# Shaping a nanobody against a DUF3223 protein

The target is a DUF3223 domain-containing protein from Betaproteobacteria. The nanobody covers a surface made of a helical face, a short stretch of strand and the neighbouring loops, where nonpolar side chains, charged groups and exposed backbone lie side by side.

Target sequence: MGRAISITLGAHLFKIKYDLIRFIREVVDRYQVGDYLNAEDTRFCMTLFESHSNYPDKLAPGVARIQLLIQEKGSRGFQIHKLDGTSGNISWTDCVNNRE

Starting nanobody: QVQLVESGGGLVQAGDSLTLSCAASGRTSNIFANGWFRQHPGKEREFVASIEWDNGLTYYADSVKGRFTISRDDVKNMVYLQMNSLKPEDTAVYYCAAVVLSDGTRRDNYKIYWGQGTQVTVSS

Structure prediction before any mutation:
């Protein structure tokens, strides 16, 4: 059981979780593996990542850019590249589920 | 194109405070984040502090946490680094940086712009 929760991410309002998931998948589908997200999609993802269970530490010491890569289980997901030259994976599924 | 100019460096005593300023000009609307980095003599440039423009979130290197504060003035296109309780090990050239996501290709849509650097020297 869950409540419908309105979510504003950037210029987008999502009235139910399914619409948010569909939009994220559309973002992912715009890119090939290895592509970096454009500025608009990067800004969207940054607002989405505010819902991550380890926010803000997951993003430390700051995001420079976001890349679409293959995750450990073979799904397509986001790699964040950080200002100190390090990188790491970030789960958008965690971001969606942590909003409950 | 973004141009960055640092100011405010100088010679100070251990324990003093100093404020660095970074003026941004050009196509500043595309800046995604600003940062301060420093380079000690003979060492690689290292991260000091950053601020993200959209959410205002700040990050600090462990060596400066609690002593340094990054801030910005969006109207003046200024970024500041307030440095308190300075130590001799803070001696370095300090660089302002701006991260810009460009409208280039999806394989090359990222650029960091750097200022010229400003020397901070902290004597014991």
């Amino acid at each position: 059981m869950g409540r419908a929760i309105s979510i504003t991410l950037g210029a987008h309002l999502f009235k139910i979780k399914y619409d948010l998931i569909r939009f994220i998948r559309e973002v992912v589908d715009r890119y090939q593996v290895g592509d970096y997200l454009n500025a608009e999609d990067t800004r969207f993802c940054m607002t989405l990542f505010e819902s991550h269970s380890n926010y803000p530490d997951k993003l430390a010491p700051g995001v420079a850019r976001i890349q679409l890569l293959i995750q450990e289980k073979g799904s397509r997901g986001f790699q964040i590249h950080k200002l100190d030259g390090t990188s790491g994976n970030i789960s958008w599924t965690d971001c969606v589920n942590n909003r409950e | 194109q973004v141009q960055l100019v640092e100011s405010g460096g100088g010679l100070v005593q251990a324990g003093d405070s100093l404020t660095l300023s970074c003026a941004a000009s050009g196509r500043t609307s595309n800046i995604f984040a600003n940062g301060w980095f420093r380079q000690h003599p003979g060492k690689e440039r290292e991260f000091v502090a950053s601020i993200e423009w959209d959410n205002g979130l700040t990050y600090y290197a462990d060596s400066v946490k609690g002593r340094f504060t990054i801030s910005r003035d969006d109207v003046k296109n200024m970024v500041y680094l307030q440095m308190n309780s300075l130590k001799p090990e803070d001696t370095a050239v300090y660089y302002c940086a701006a991260v810009v996501l460009s409208d280039g290709t999806r394989r090359d849509n990222y650029k960091i712009y750097w200022g010229q650097g400003t020397q901070v020297t902290v004597s014991s």

Every structure and binding outcome here comes from prediction, and none from measurement. Residues are numbered sequentially along each chain, without an antibody numbering scheme. Each design is made from the incumbent, the best design so far, and compared with it.

## Design 1: E52Q

The substitution E52Q, in CDR2, is predicted to improve binding. The binder's Glu52 hydrogen-bonds to the backbone of target Val63. Gln52 keeps that bond and also settles against target Gly62 and Val63, perhaps because a neutral amide is easier to bury than a carboxylate. Elsewhere, binder Phe32 reaches target Ala64, while binder Arg106 lets go of target Arg30, Tyr31 and Tyr36. This design becomes the incumbent.

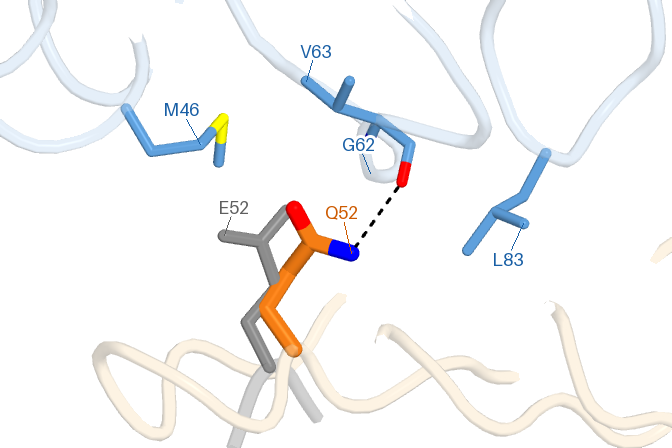
E52Q, with the old side chain in gray, the new one in orange, and target Met46, Gly62, Val63 and Leu83 in blue. In every panel, a dashed line is a polar contact in that particular model; the text goes by what most predictions agree on, which may be fewer bonds.

## Design 2: L101N

With L101N in CDR3, computed binding goes down. The binder's Leu101 rests against Ala39 and Thr42 on the target helix, whereas the asparagine variant cannot be placed reliably on the target. A polar amide is probably a poor substitute for leucine on this patch. Leu101 stays.

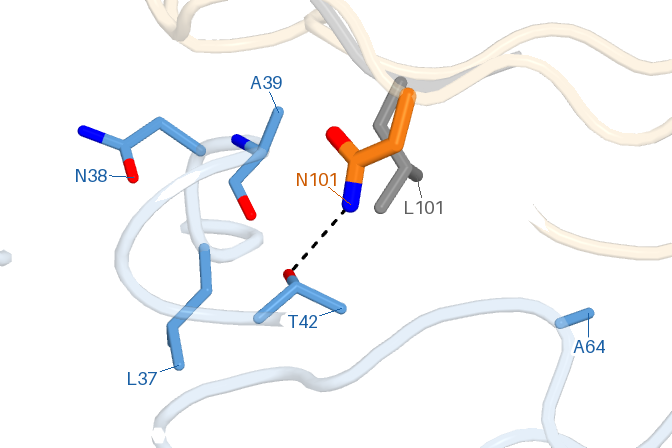
L101N beside target Leu37, Asn38, Ala39, Thr42 and Ala64.

## Design 3: Y110F

Y110F, in CDR3, scores about level with the incumbent. Either ring lies against target Ala64 and Arg65, which suggests that the tyrosine hydroxyl adds little. Binder Asp54 also loses its packing against target Arg43. The substitution is not kept.

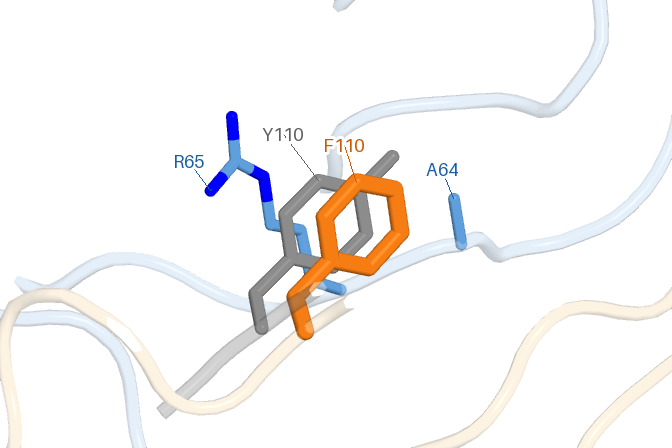
Y110F next to target Ala64 and Arg65.

## Design 4: D54W

Computed binding hardly moves with D54W in CDR2. The binder's Asp54 forms a salt bridge with target Arg43; tryptophan gives up the charge pair and lies against target Arg43 and Thr47. Binder Asn55 gains a hydrogen bond to target Glu50, while binder Phe47, Gln52 and Asn109 lose contacts. The gains and losses may cancel, and the incumbent stands.

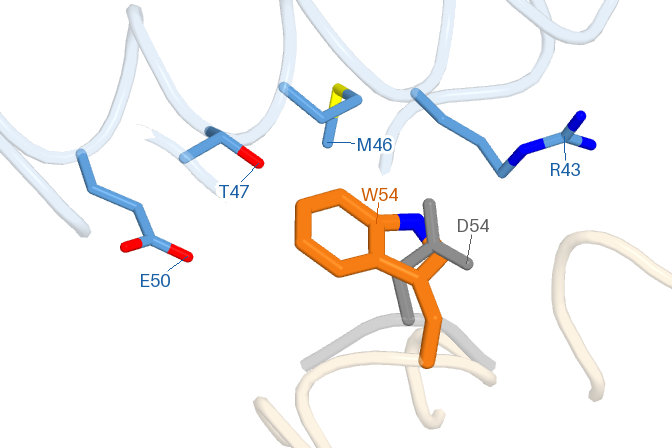
D54W with target Arg43, Met46, Thr47 and Glu50.

## Design 5: F32W and Y59V

Combining F32W in CDR1 with Y59V in CDR2 scores far below the incumbent. Binder Phe32 normally sits among target Thr42, Met46, Val63 and Ala64, and binder Tyr59 covers the target from Leu59 to Gly62. The variant has no dependable binding pose. Tryptophan may crowd the first site, or valine may be too short to cover the second, but their effects cannot be separated. Both are dropped.

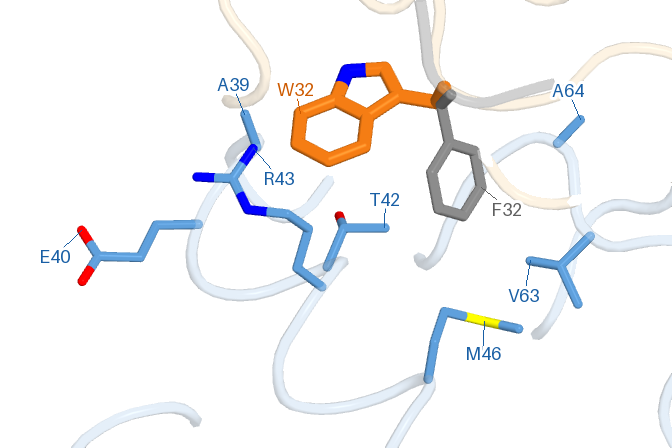
F32W among target residues including Thr42, Met46, Val63 and Ala64.

## Design 6: N30K and G104A

N30K in CDR1 and G104A in CDR3 together leave predicted binding about the same. Binder Asn30 only grazes target Arg43, and lysine finds no lasting partner. Binder residue 104 brushes target Asn38 as either glycine or alanine. Both positions appear peripheral, and neither substitution is carried forward.

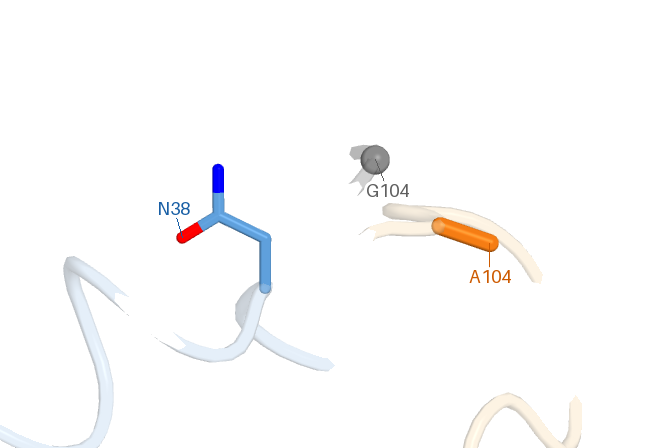
G104A near target Asn38.

## Design 7: T105I

The CDR3 substitution T105I makes no appreciable difference to computed binding. Binder Thr105 has no consistent contact with the target, while the more hydrophobic isoleucine reaches target Tyr31. An added contact is evidently not enough in itself to lift a design, and Thr105 remains.

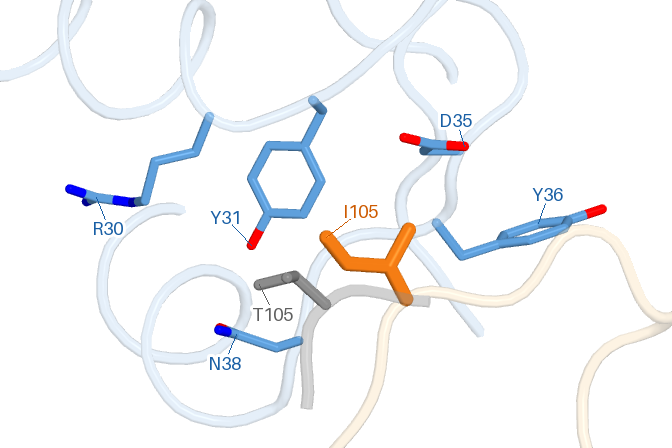
T105I with target Arg30, Tyr31, Asp35, Tyr36 and Asn38.

## Design 8: Y59E and L101F

Y59E in CDR2, paired with L101F in CDR3, is predicted to impair binding severely. In the incumbent, binder Tyr59 spans target Leu59 to Gly62, and binder Leu101 meets target Ala39 and Thr42. No trustworthy pose emerges for the variant. Glutamate would bring a charge to a largely nonpolar stretch, and phenylalanine may fit the helix poorly. Either could be responsible, and neither is kept.

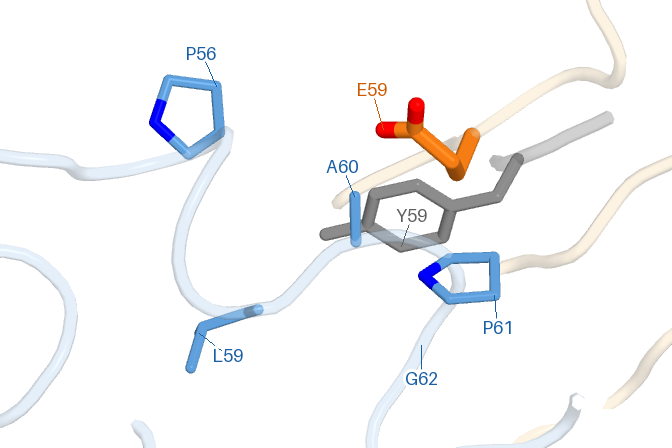
Y59E beside target Pro56, Leu59, Ala60, Pro61 and Gly62.

## Design 9: A33L and R107P

With A33L in CDR1 and R107P in CDR3, computed binding goes up. Binder Ala33 scarcely reaches target Val63 and Leu83, but the longer leucine fits against target Gly62, Ala64 and Leu83. At binder position 107, a salt bridge to target Asp35 gives way to proline resting on target Tyr36.

The wider interface shifts too. Binder Phe37 meets target Leu83, and binder Asn30 and Leu101 engage target Arg43, while binder Asn109 loses hydrogen bonds to the backbone of target Tyr36 and Leu37. Leucine may fill a gap and proline may stiffen CDR3, though neither can be credited alone. Both enter the new incumbent.

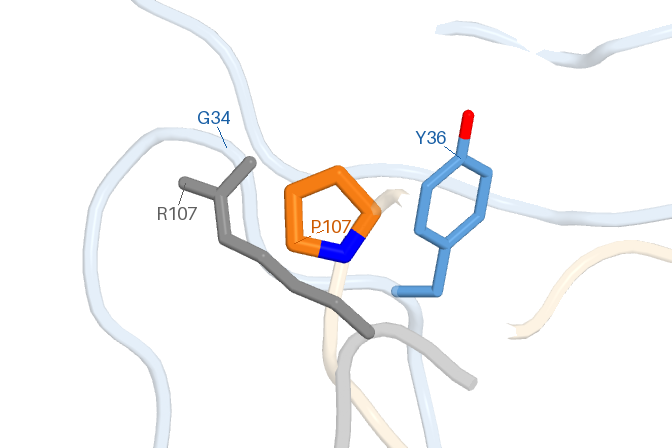
R107P near target Gly34 and Tyr36, with the old binder laid onto the new pose.

## Design 10: D103S

D103S, in CDR3, scores on a par with the incumbent. Aspartate and serine both skim target Asn38 and Ala39, so the charge seems to matter little here. Binder Leu101 and Asn109 lose contacts with target Arg43 and Arg65, respectively, at no clear cost. Asp103 is retained.

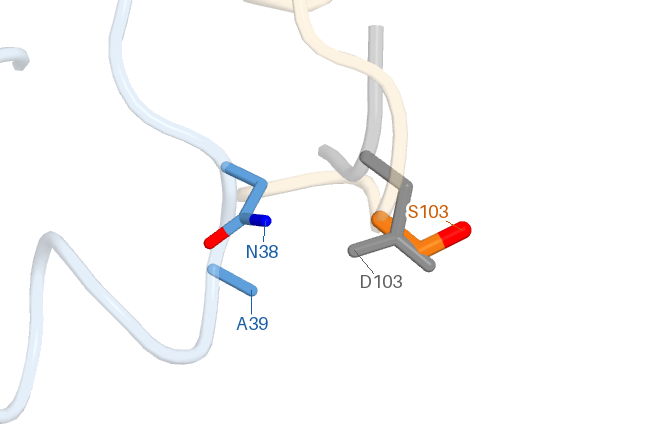
D103S beside target Asn38 and Ala39.

## Design 11: Y110G

Removing a CDR3 side chain through Y110G gives a design that scores above the incumbent. Binder Tyr110 lies against target Ala64 and Arg65, which glycine only brushes. Binder Asn30 also loses its hydrogen bond to target Arg43, and binder Phe32 its contact with target Val63. These losses do not explain the gain; possibly the loop settles more easily without a bulky ring. Gly110 is carried forward.

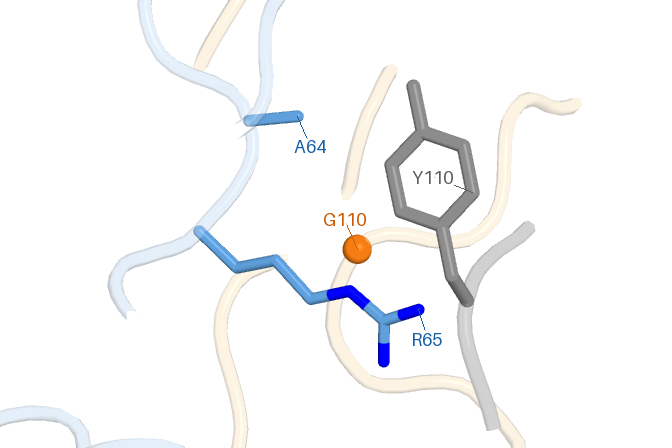
Y110G with target Ala64 and Arg65, the old binder superimposed on the new pose.

## Design 12: D108G

D108G, also in CDR3, is predicted to impair binding. Neither aspartate nor glycine holds a contact with the target, and the only other change is new packing between binder Asp54 and target Arg43. The contacts leave the result unexplained, although the aspartate might help maintain the loop's shape. Asp108 stays.

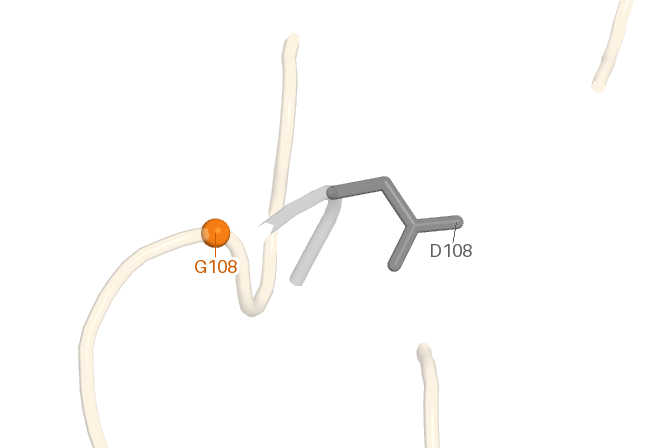
D108G, with no target residue close enough to be drawn.

## Design 13: R106G and G110Y

When R106G accompanies the reversion G110Y in CDR3, computed binding goes down. Binder Arg106 has no stable partner in the incumbent, and glycine there just grazes target Tyr36. The restored tyrosine leans on target Arg65. Binder Ser102 and Thr105 gain backbone hydrogen bonds to the target, while binder Leu101 leaves target Arg43. The decline agrees with the earlier preference for Gly110, but R106G may contribute. The incumbent is unchanged.

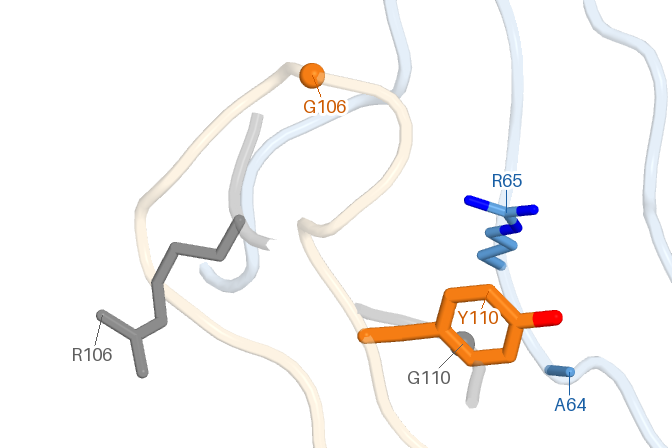
G110Y and R106G, shown with target Ala64 and Arg65.

## Design 14: L33F and S50A

The pair L33F in CDR1 and S50A in CDR2 scores far below the incumbent. Binder Leu33 contacts target Gly62 and Leu83, and phenylalanine extends this to target Met46 and Val63. Binder Phe32, Phe47 and Gln52 all lose packing, however, which suggests crowding. Alanine also lacks the hydroxyl with which binder Ser50 bonds to the backbone of target Pro61. Either change could account for the drop, and both are discarded.

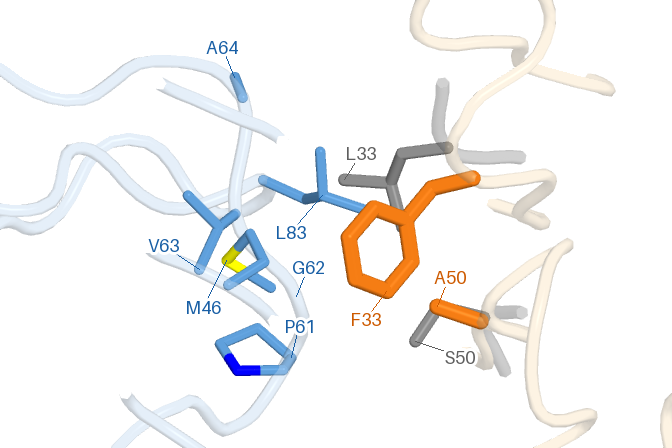
L33F and S50A with target Met46, Pro61, Gly62, Val63, Ala64 and Leu83.

## Design 15: G35E

With G35E, at the end of CDR1, computed binding goes down sharply. Binder Gly35 lies just within reach of target Leu83, and the glutamate variant yields no reliable complex. There is probably little room for a long, charged side chain beside that leucine. Gly35 is kept.

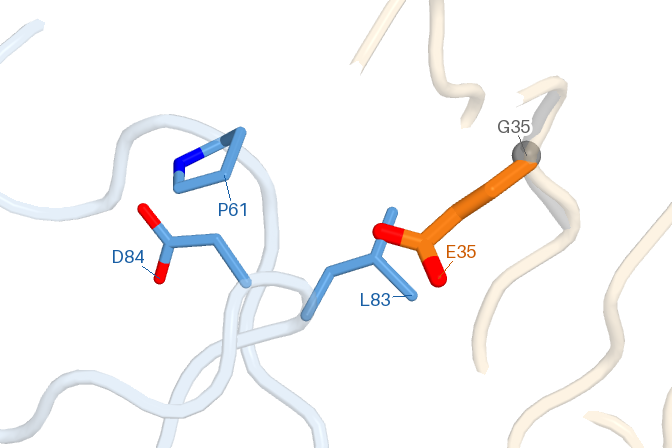
G35E near target Pro61, Leu83 and Asp84, with the variant laid onto the earlier design's pose.

## Design 16: D54V

Predicted binding holds roughly steady with D54V in CDR2. By now binder Asp54 makes only glancing contact with target Arg43 and Met46, and valine keeps just the touch on Met46. Binder Asn55 gains a hydrogen bond to target Tyr55. As with tryptophan earlier, the position appears tolerant, and the substitution is not adopted.

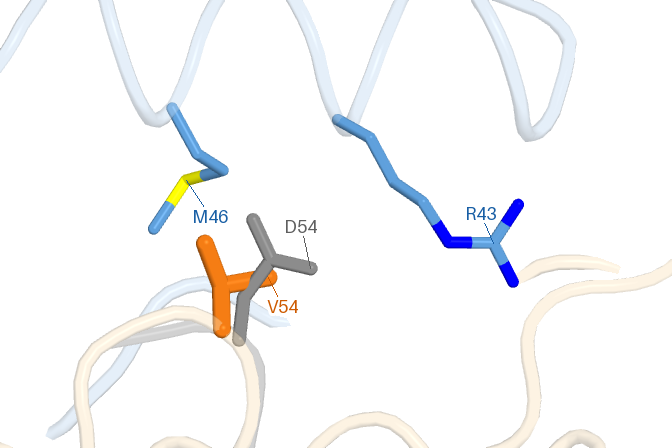
D54V beside target Arg43 and Met46.

## Design 17: N55G

N55G, in CDR2, scores about the same as the incumbent. Binder Asn55 lightly touches target Met46, Glu50 and Tyr55, whereas glycine makes no persistent contact. Those light touches seem dispensable, and the incumbent stands.

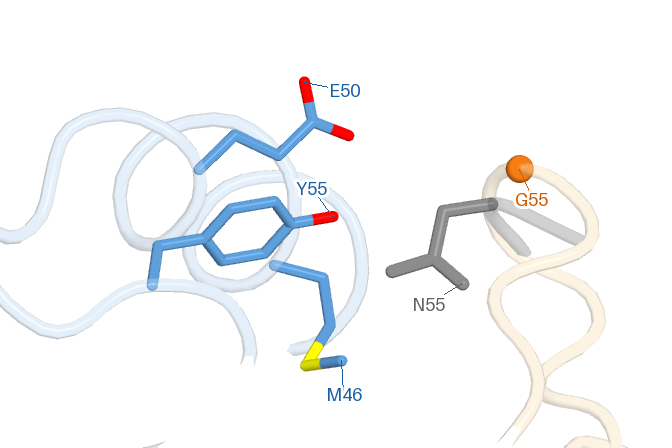
N55G with target Met46, Glu50 and Tyr55.

## The final design

The best design overall is design 11, which carries A33L, E52Q, R107P and Y110G. It scores far above the starting nanobody, and its interface is predicted with moderate confidence.

Final sequence: QVQLVESGGGLVQAGDSLTLSCAASGRTSNIFLNGWFRQHPGKEREFVASIQWDNGLTYYADSVKGRFTISRDDVKNMVYLQMNSLKPEDTAVYYCAAVVLSDGTRPDNGKIYWGQGTQVTVSS

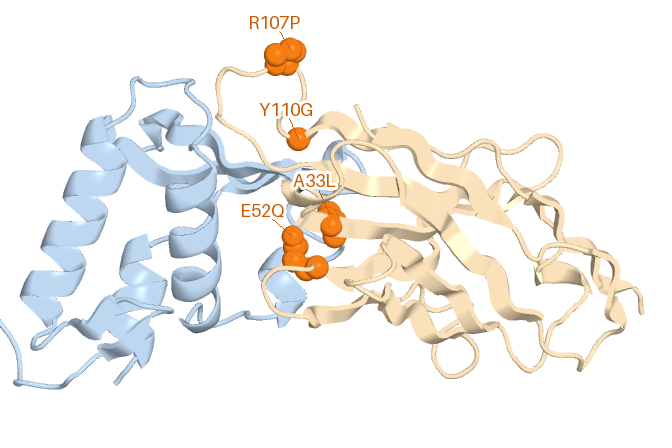
The whole final complex, with the target in pale blue, the binder in pale orange and the side chains that differ from the start as orange spheres.

## What this target wants from a binder

The predictions favor a binder that covers the target's Pro61 to Ala64 segment and nearby Leu83 with nonpolar side chains, while offering neutral hydrogen-bonding groups to the exposed backbone. Binder Leu33, Val99 and the framework residues Phe37 and Phe47 supply the cover. Binder Ser50 and Gln52 bond to the backbone of target Pro61 and Val63, with glutamine preferred over glutamate.

Around this core, the favored design keeps aromatic Tyr59 across target Pro56 and Leu59 to Gly62, and Leu57 against target Tyr55 and Pro56. On the target helix, binder Phe32 meets Thr42 and Met46, and aliphatic Leu101 meets Ala39, Thr42 and Arg43. In CDR3, the predictions prefer glycine at 110 and aspartate at 108 for reasons the contacts do not reveal, and they support Pro107 only in company with Leu33.

They disfavor glutamate at binder position 35 and asparagine at 101. Larger rings at 32, 33 or 101, and loss of Tyr59 or Ser50, also look risky, although these were tested only in pairs. The substitutions tried at binder positions 30, 54, 55 and 103 to 105 do little to computed binding, even where they add contacts.